Student: The target is a DNA-formamidopyrimidine glycosylase family protein from Chitinophagaceae, possibly just one domain of it. The binder is a nanobody, and both chains are numbered sequentially from their first residue.

Target: MPEGPSIIILKELLLPFKNRKVMAASGYAKIDIKNLLNKKITDIKSWGKHTLICFNGFTIRIHLMMFGSYRINEEKEKANPTLRLEFSKGERINFYTCAVKILEEPLDDI
Starting binder: EVQLVESGGGLVQAGGSLRLSCVASGINSGLKTAAWYRQPPGNERDWVATISDAGTNYADSVKGRFTVSRDNAKNTLYLQMNSLEPEDTATYYCWDLTRVIWGQGTLVTVSS

Computed backbone of the complex, before any changes:
């Protein structure tokens, strides 16, 4: 039986992208995706069931819920990402079937 | 089934070197994006280094001391660790980031 994603595993999988710049962004998430362009990831955190992709001045909050999934440097067949972040040299992170929010408050206490 | 097996850990004096290996079996397409992680005793697992077709990346704490490499013919990932410090003491894990699989780890202990 395939395993669903682990929140701790997702945070850990994303650590290699810390300090890297988003070169392109796309997806159907209800956020202003264009504002992610040219922004550098400053930190990756987890809090409860959420994964936090931190930038200077805002944070993307991702909740995989029961059916969310992700692919690093791969795309899921027949699926459009909720959020896709592209980095240099064709590297990318794809999130599927998950909740995505932008948080604009400081995260000093996380 | 796909398996990653780490080896090469052990006890080493500060300033010394070790080379870790990670052999992948059961895969047909090699390790496209692979990484070394480590978990110091009593601490969270943290990222060390990544290798992909685009090149390598390193955590700031290991830059200039550690080198990640791979041998596609042997489906093997390596981590060369030089100038080891006691803070490098950890269980080191090899991860295939695209298949989301990892090994059982190999223990490195750096004594002062």
């Amino acid at each position: 039986m395939p395993e669903g994603p682990s929140i701790i595993i997702l945070k850990e999988l994303l650590l290699p992208f810390k300090n890297r710049k988003v070169m392109a962004a796309s997806g159907y998430a209800k956020i202003d995706i264009k504002n992610l362009l040219n922004k550098k990831i400053t930190d990756i955190k987890s809090w409860g069931k959420h994964t936090l992709i931190c930038f200077n001045g805002f944070t993307i909050r991702i909740h995989l819920m029961m059916f969310g999934s992700y692919r690093i440097n791969e795309e899921k067949e027949k699926a459009n990402p909720t959020l896709r972040l592209e980095f240099s040299k064709g590297e990318r992170i794809n999130f599927y079937t998950c909740a995505v929010k932008i948080l604009e408050e400081p995260l000093d206490d996380i | 089934e796909v398996q990653l097996v780490e080896s090469g850990g052990g006890l080493v004096q500060a300033g010394g070197s070790l080379r870790l290996s990670c052999v992948a079996s059961g895969i047909n397409s090699g390790l496209k994006t692979a990484a070394w992680y480590r978990q110091p005793p009593g601490n969270e697992r943290d990222w060390v280094a990544t290798i992909s077709d685009a090149g390598t990346n390193y955590a700031d704490s290991v830059k200039g001391r550690f080198t990640v490499s791979r041998d596609n013919a042997k489906n093997t990932l390596y981590l060369q660790m030089n100038s080891l410090e006691p803070e490098d003491t950890a269980t080191y894990y090899c991860w295939d980031l695209t298949r989301v699989i990892w090994g059982q780890g190999t223990l490195v202990t750096v004594s002062s």

Tutor: Everything here, structures and outcomes alike, is a structure prediction model's opinion of the interface, not a laboratory measurement.

Student: The first mutant is A54K + T56I + L97Q. In the binder, Ala54 packs against the target's Lys89 and Glu91, Thr56 has no steady contact, and Leu97 packs against the target's Leu13. Does this make the association less stable?

Tutor: Yes, much less stable, according to the prediction, so the start remains the running best. The model finds no placement it trusts, leaving no new contacts to read. Polar Gln97 probably suits greasy Leu13 poorly, but three replacements came together and none can be singled out.

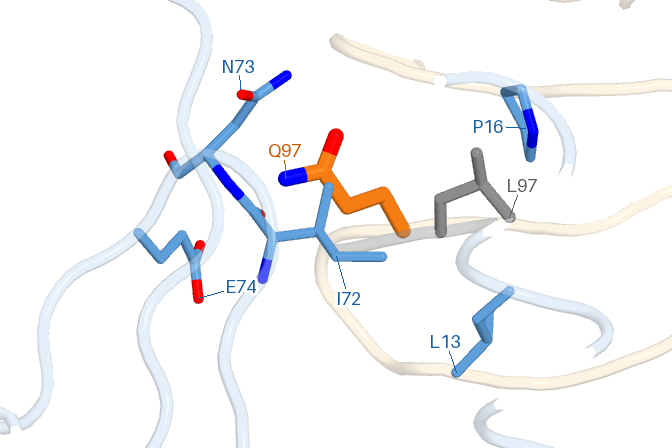
L97Q laid onto the earlier design's pose, with the old side chain gray, the new one orange and the target's Leu13, Pro16, Ile72, Asn73 and Glu74 blue. Throughout, dashed lines are the polar contacts of just the one model drawn; only those that persist from model to model count as bonds in the text.

Student: Next is N57Y + L97K + T98R. The binder's Asn57 only grazes the target's Arg20, Leu97 packs on Leu13, and Thr98 packs on the target's Glu74. Is this mutant a weaker or stronger partner?

Tutor: Far weaker, the model expects, and the start stays in place. Again the pose is too uncertain to give contacts. Lys97 would bring a charge to a spot where two greasy side chains met, a likely cost, though the other two replacements may share the blame.

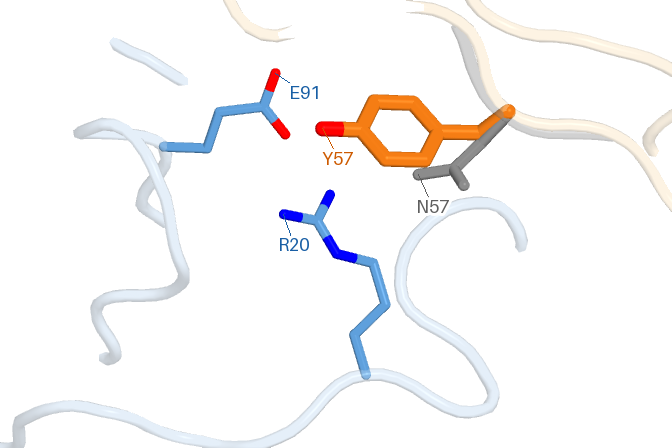
N57Y laid onto the earlier design's pose, with the target's Arg20 and Glu91.

Student: Now a single replacement, N57W, where Asn57 has just that slight touch on Arg20. Tighter or looser?

Tutor: Looser by a wide margin, in the prediction, so the start is kept. No reliable pose emerges. Trp is much larger than Asn, and the inference is that this spot cannot easily take the bulk.

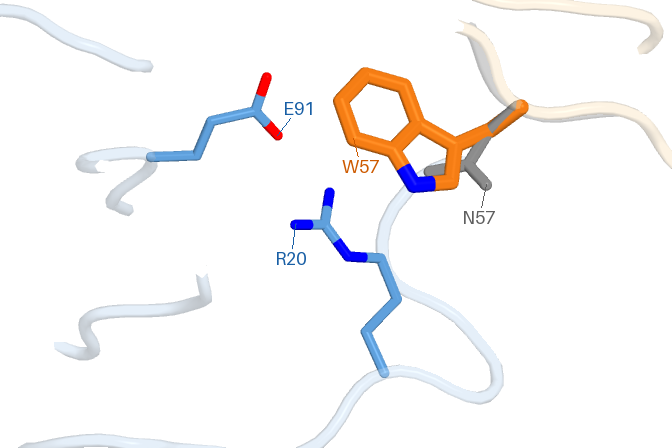
N57W laid onto the earlier design's pose, with the target's Arg20 and Glu91.

Student: Then T50K. The binder's Thr50 makes only light contact with the target's Pro16. Is the association less stable with Lys there?

Tutor: No, it is predicted to become more stable, and this mutant becomes the running best. Lys50 packs on Pro16 and forms a salt bridge with the target's Glu91. That pairing of opposite charges probably helps, even though Lys50 also sits near Arg20, which carries the same charge. Elsewhere, Leu97 loosens its packing on Leu13.

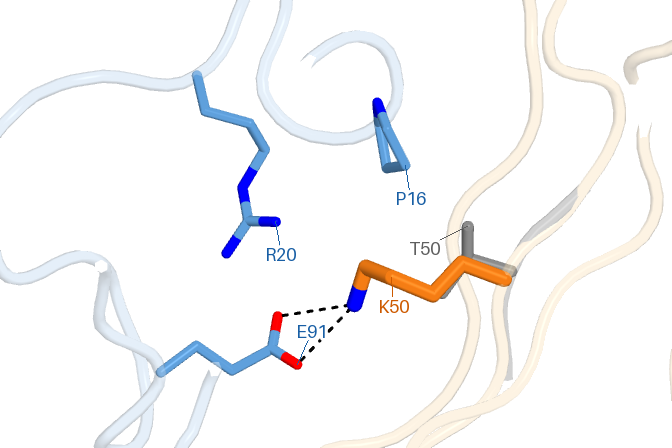
T50K, with the target's Pro16, Arg20 and Glu91.

Student: With Lys50 in place, try T33A + S52A + I101V. Thr33 hydrogen-bonds to the target's Asn73, Ser52 hydrogen-bonds to Glu91, and Ile101 touches nothing steadily. Weaker or stronger?

Tutor: Much weaker, by the model's estimate, so the Lys50 design carries on. No new contacts can be read with confidence. Ala has no hydroxyl, so both hydrogen bonds would go, which may explain part of the drop. The trial cannot divide the loss among the three.

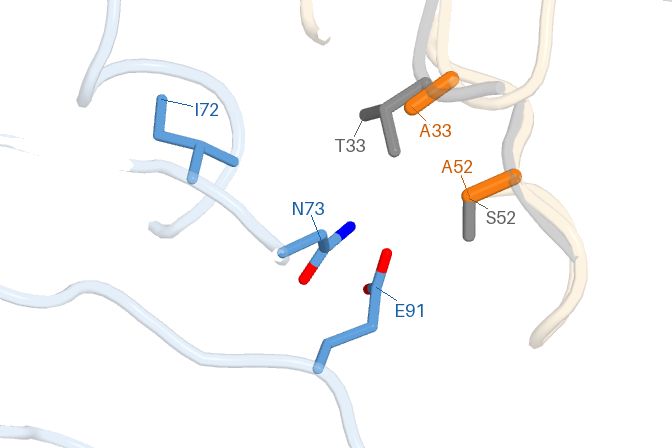
S52A and T33A laid onto the earlier design's pose, with the target's Ile72, Asn73 and Glu91.

Student: What about A54G + L97Y + V100H? Ala54 packs on Lys89 and Glu91, Leu97 now brushes Leu13, Pro16 and Ile72 of the target, and Val100 packs on Leu13. Tighter or looser?

Tutor: Looser, and heavily so, in the prediction; the running best is unchanged. The mutant's pose is not dependable. His100 is more polar than Val and so probably a poorer match for Leu13, but no single replacement is isolated here.

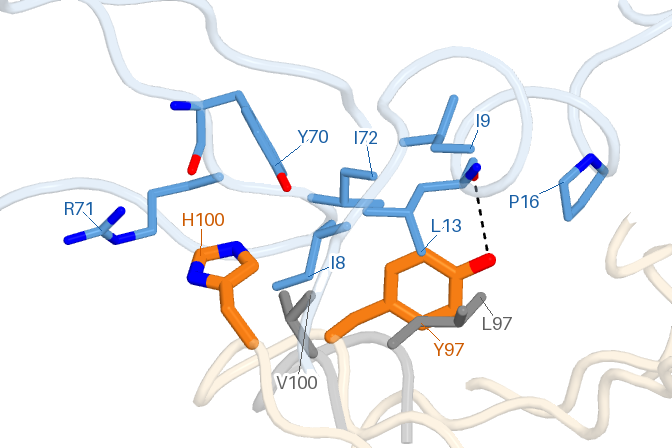
V100H and L97Y, with the target's Ile8, Ile9, Leu13, Pro16, Tyr70, Arg71 and Ile72.

Student: N28I comes next, on its own. Asn28 has no steady contact with the target. Does the change make the association less stable?

Tutor: Yes, far less stable, the model predicts, and the running best keeps Asn28. The pose is uncertain as well. Since Asn28 was touching nothing, the contacts offer no explanation.

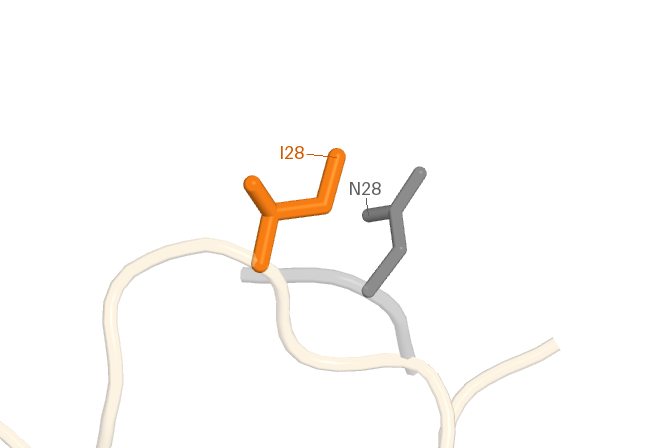
N28I, with no target residue close enough to be drawn.

Student: L97Y now stands alone, replacing a Leu that lightly touches Leu13, Pro16 and Ile72. Is it a weaker or stronger partner?

Tutor: Weaker by a large step, as modelled, so Leu97 stays. No trustworthy pose comes with it. Here the loss does belong to this one replacement, and Tyr's greater size and its polar hydroxyl are the likely problem among greasy neighbours.

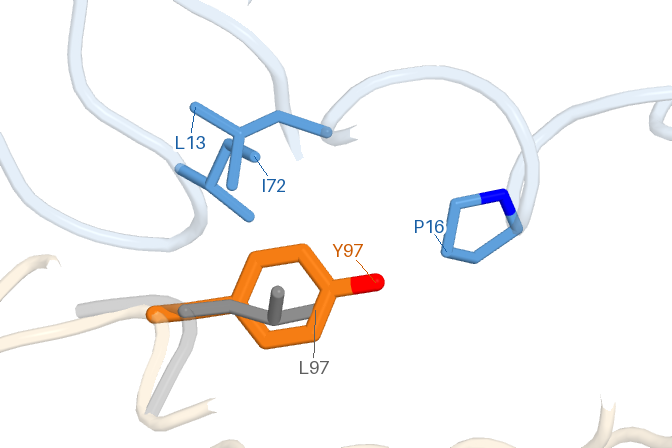
L97Y laid onto the earlier design's pose, with the target's Leu13, Pro16 and Ile72.

Student: Consider T33E + N57S + V100Y. Thr33 hydrogen-bonds to Asn73, Asn57 lightly touches Arg20 and Glu91, and Val100 packs on Leu13. Tighter or looser?

Tutor: Much looser, the prediction says, and the running best holds. No contacts can be assigned with confidence. Tyr100 is far larger than Val, which may crowd the packing near Leu13, but the trial does not separate that from the other two changes.

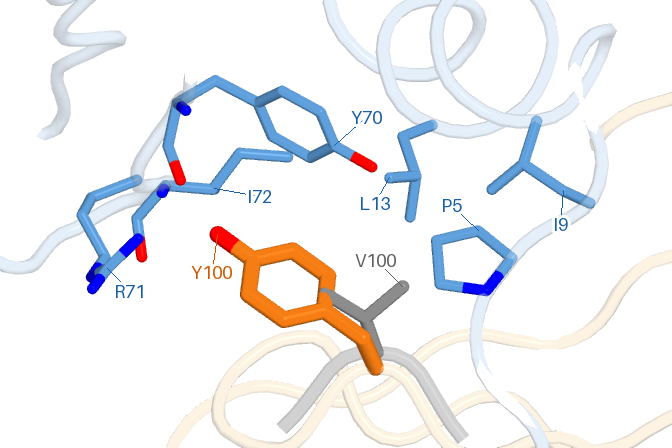
V100Y laid onto the earlier design's pose, with the target's Pro5, Ile9, Leu13, Tyr70, Arg71 and Ile72.

Student: And S52T + N57L + L97E? Ser52 hydrogen-bonds to Glu91, Asn57 grazes Arg20 and Glu91, and Leu97 brushes Leu13, Pro16 and Ile72. Less stable?

Tutor: Yes, by a large amount in the model's view, so nothing is carried forward. The pose is again unsettled. Glu97 would place a negative charge among greasy target residues, a plausible cost, though not one this trio can prove.

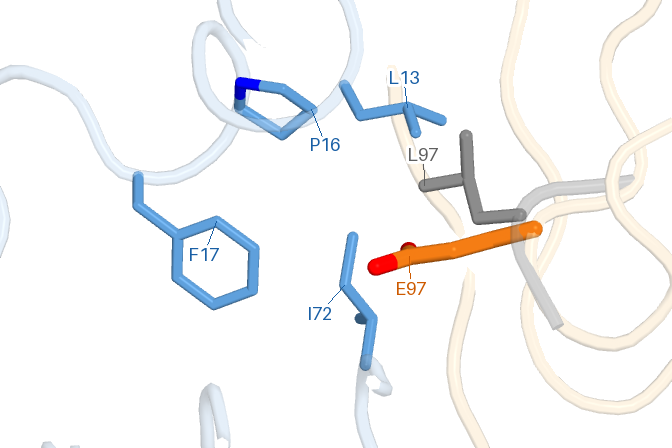
L97E laid onto the earlier design's pose, with the target's Leu13, Pro16, Phe17 and Ile72.

Student: V100F keeps position 100 greasy, where Val packs on Leu13. Does that give a weaker or stronger partner?

Tutor: Far weaker, by prediction, and Val100 remains. The model cannot place this mutant confidently either. Because Phe is greasy too, its larger size is the likelier fault.

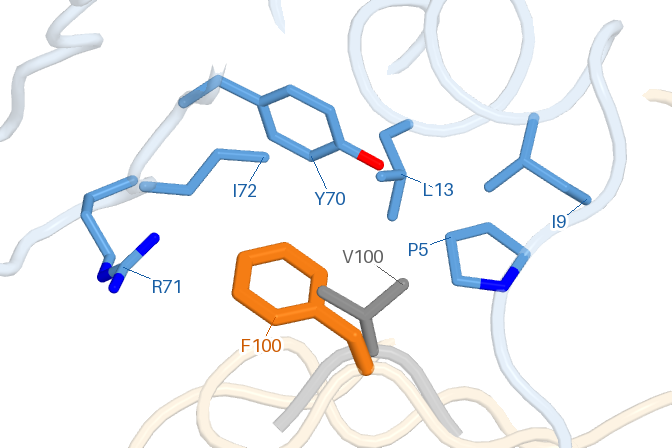
V100F laid onto the earlier design's pose, with the target's Pro5, Ile9, Leu13, Tyr70, Arg71 and Ile72.

Student: Next, A54V, at the Ala that packs on Lys89 and Glu91. Tighter or looser?

Tutor: Looser, again by a wide margin as computed, so Ala54 stays in the running best. There are no reliable new contacts. Val is only modestly bigger than Ala, yet the inference is that even this much extra bulk fits badly beside Lys89 and Glu91.

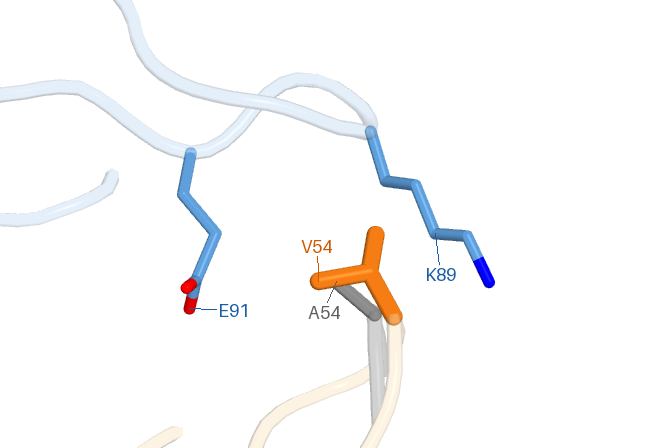
A54V laid onto the earlier design's pose, with the target's Lys89 and Glu91.

Student: L97F swaps one greasy side chain for another at the Leu brushing Leu13, Pro16 and Ile72. Is the association less stable?

Tutor: Yes, much less stable in the prediction, and Leu97 is kept. The pose is not one to rely on. Greasiness alone does not seem to be enough here; the bulky aromatic ring is probably a poor substitute for Leu.

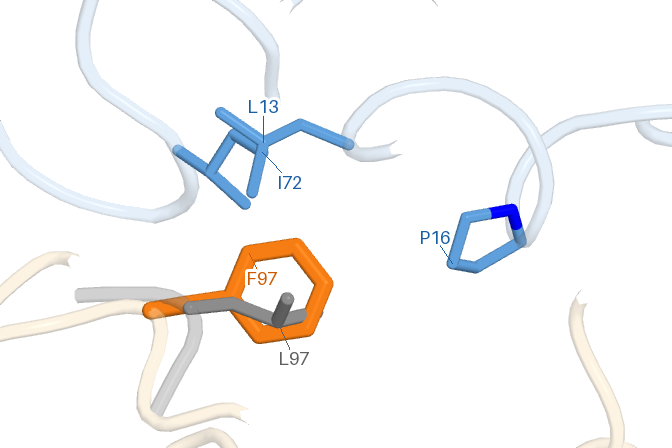
L97F laid onto the earlier design's pose, with the target's Leu13, Pro16 and Ile72.

Student: I101V, alone this time, is a small trim at a residue with no steady target contact. Weaker or stronger?

Tutor: Far weaker, the model estimates, so Ile101 stays. Val101 has no steady contact with the target either, so the contacts do not account for the size of the drop.

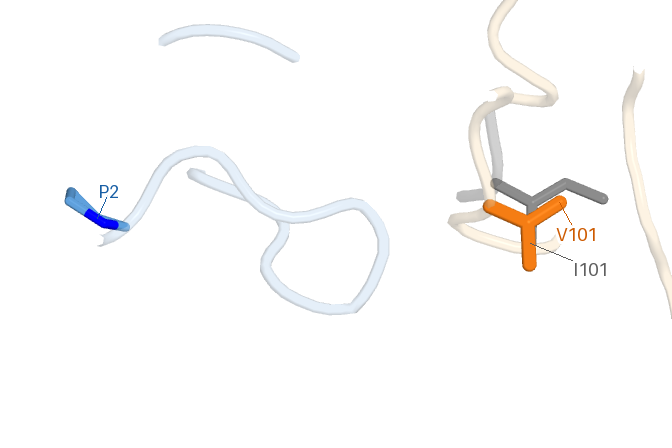
I101V, with the target's Pro2.

Student: Now N28I + K50T + A54G. Asn28 touches nothing steadily. Lys50 packs on Pro16, bridges to Glu91 and sits near Arg20. Ala54 packs on Lys89 and Glu91. Tighter or looser?

Tutor: Tighter, in the prediction, and this mutant becomes the running best. Ile28 still touches nothing, Thr50 returns to light contact with Pro16, and Gly54 only grazes Lys89. Meanwhile the backbone of Thr56 hydrogen-bonds to Lys89, and Asn57 hydrogen-bonds to both Lys89 and Glu91. Those new bonds may repay the lost salt bridge, but the gain belongs to the trio, not to any one member.

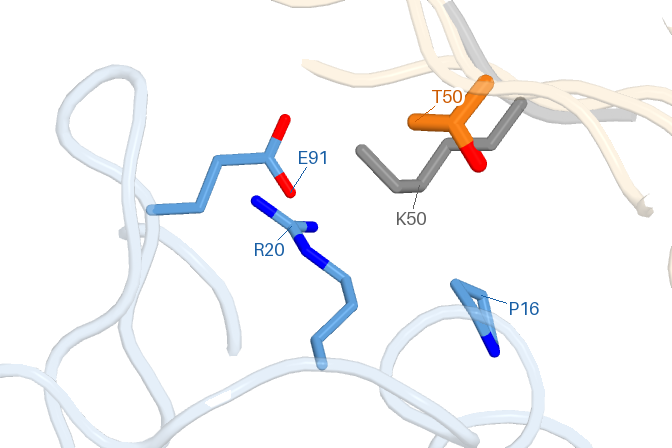
K50T, with the target's Pro16, Arg20 and Glu91.

Student: From there, T33V + G54S + L97V. Thr33 hydrogen-bonds to and packs on Asn73, Gly54 grazes Lys89, and Leu97 brushes Leu13, Pro16 and Ile72. Less stable?

Tutor: Yes, far less stable by the model's reckoning, and the running best stands. No confident contacts can be listed. Val33 cannot make Thr's hydrogen bond, which may contribute, but the three are not separated.

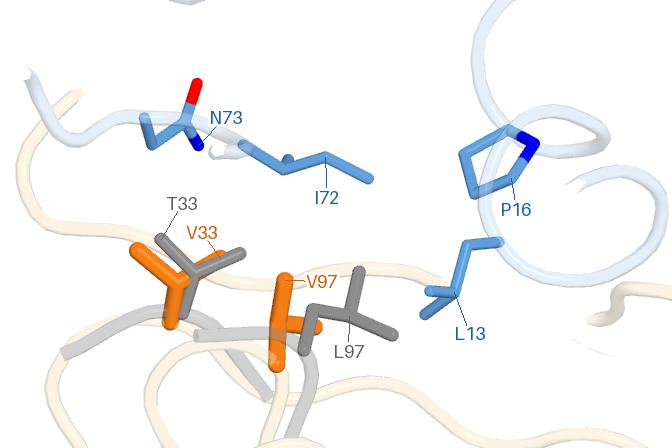
L97V and T33V laid onto the earlier design's pose, with the target's Leu13, Pro16, Ile72 and Asn73.

Student: So which design finishes on top?

Tutor: The N28I + K50T + A54G mutant. Position 50 is back to its original Thr, so it differs from the start only by N28I + A54G. It is predicted to be far better than the start, with moderate confidence in its interface.

Final binder: EVQLVESGGGLVQAGGSLRLSCVASGIISGLKTAAWYRQPPGNERDWVATISDGGTNYADSVKGRFTVSRDNAKNTLYLQMNSLEPEDTATYYCWDLTRVIWGQGTLVTVSS

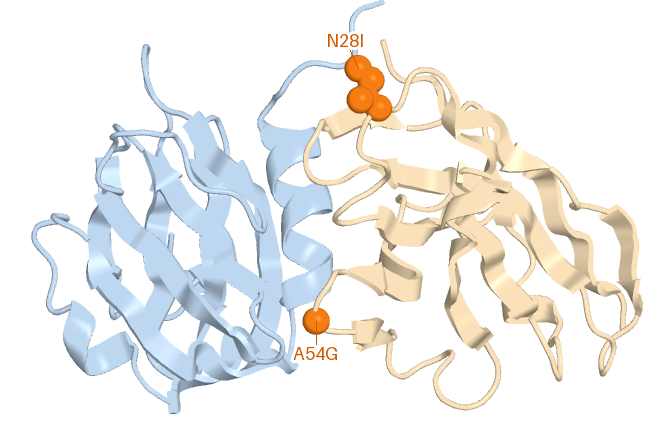
The whole final complex, target pale blue and binder pale orange, with the side chains that differ from the start as orange spheres.

Student: What does this target want from a binder?

Tutor: The predictions favor a greasy core with charged and polar contacts around it. Trp95 and Val100 of the binder pack on the target's Leu13, and Trp47 packs on Leu15 and Pro16. Arg45 pairs with Glu12, and Glu44 with Lys11. None of those framework residues, nor Trp95, was varied, so their importance is inferred from contacts alone.

Positions 97 and 100 favor keeping Leu and Val. Aromatic replacements fail alone at both, and the polar or charged ones fail in company.

Toward Asn73, Lys89 and Glu91, small polar residues look best: Thr33, Ser52 and Asn57. Trp57 fails alone; the evidence at 33 and 52 comes only from combinations. Position 54 favors something small: Val fails alone, while Gly succeeds in one combination and fails in another.

Position 50 depends on context, since Lys helps the starting design and Thr serves the final one. So does position 28, where Ile fails alone but belongs to the best design. And Ile101 is worth leaving alone, even though its contacts don't show why.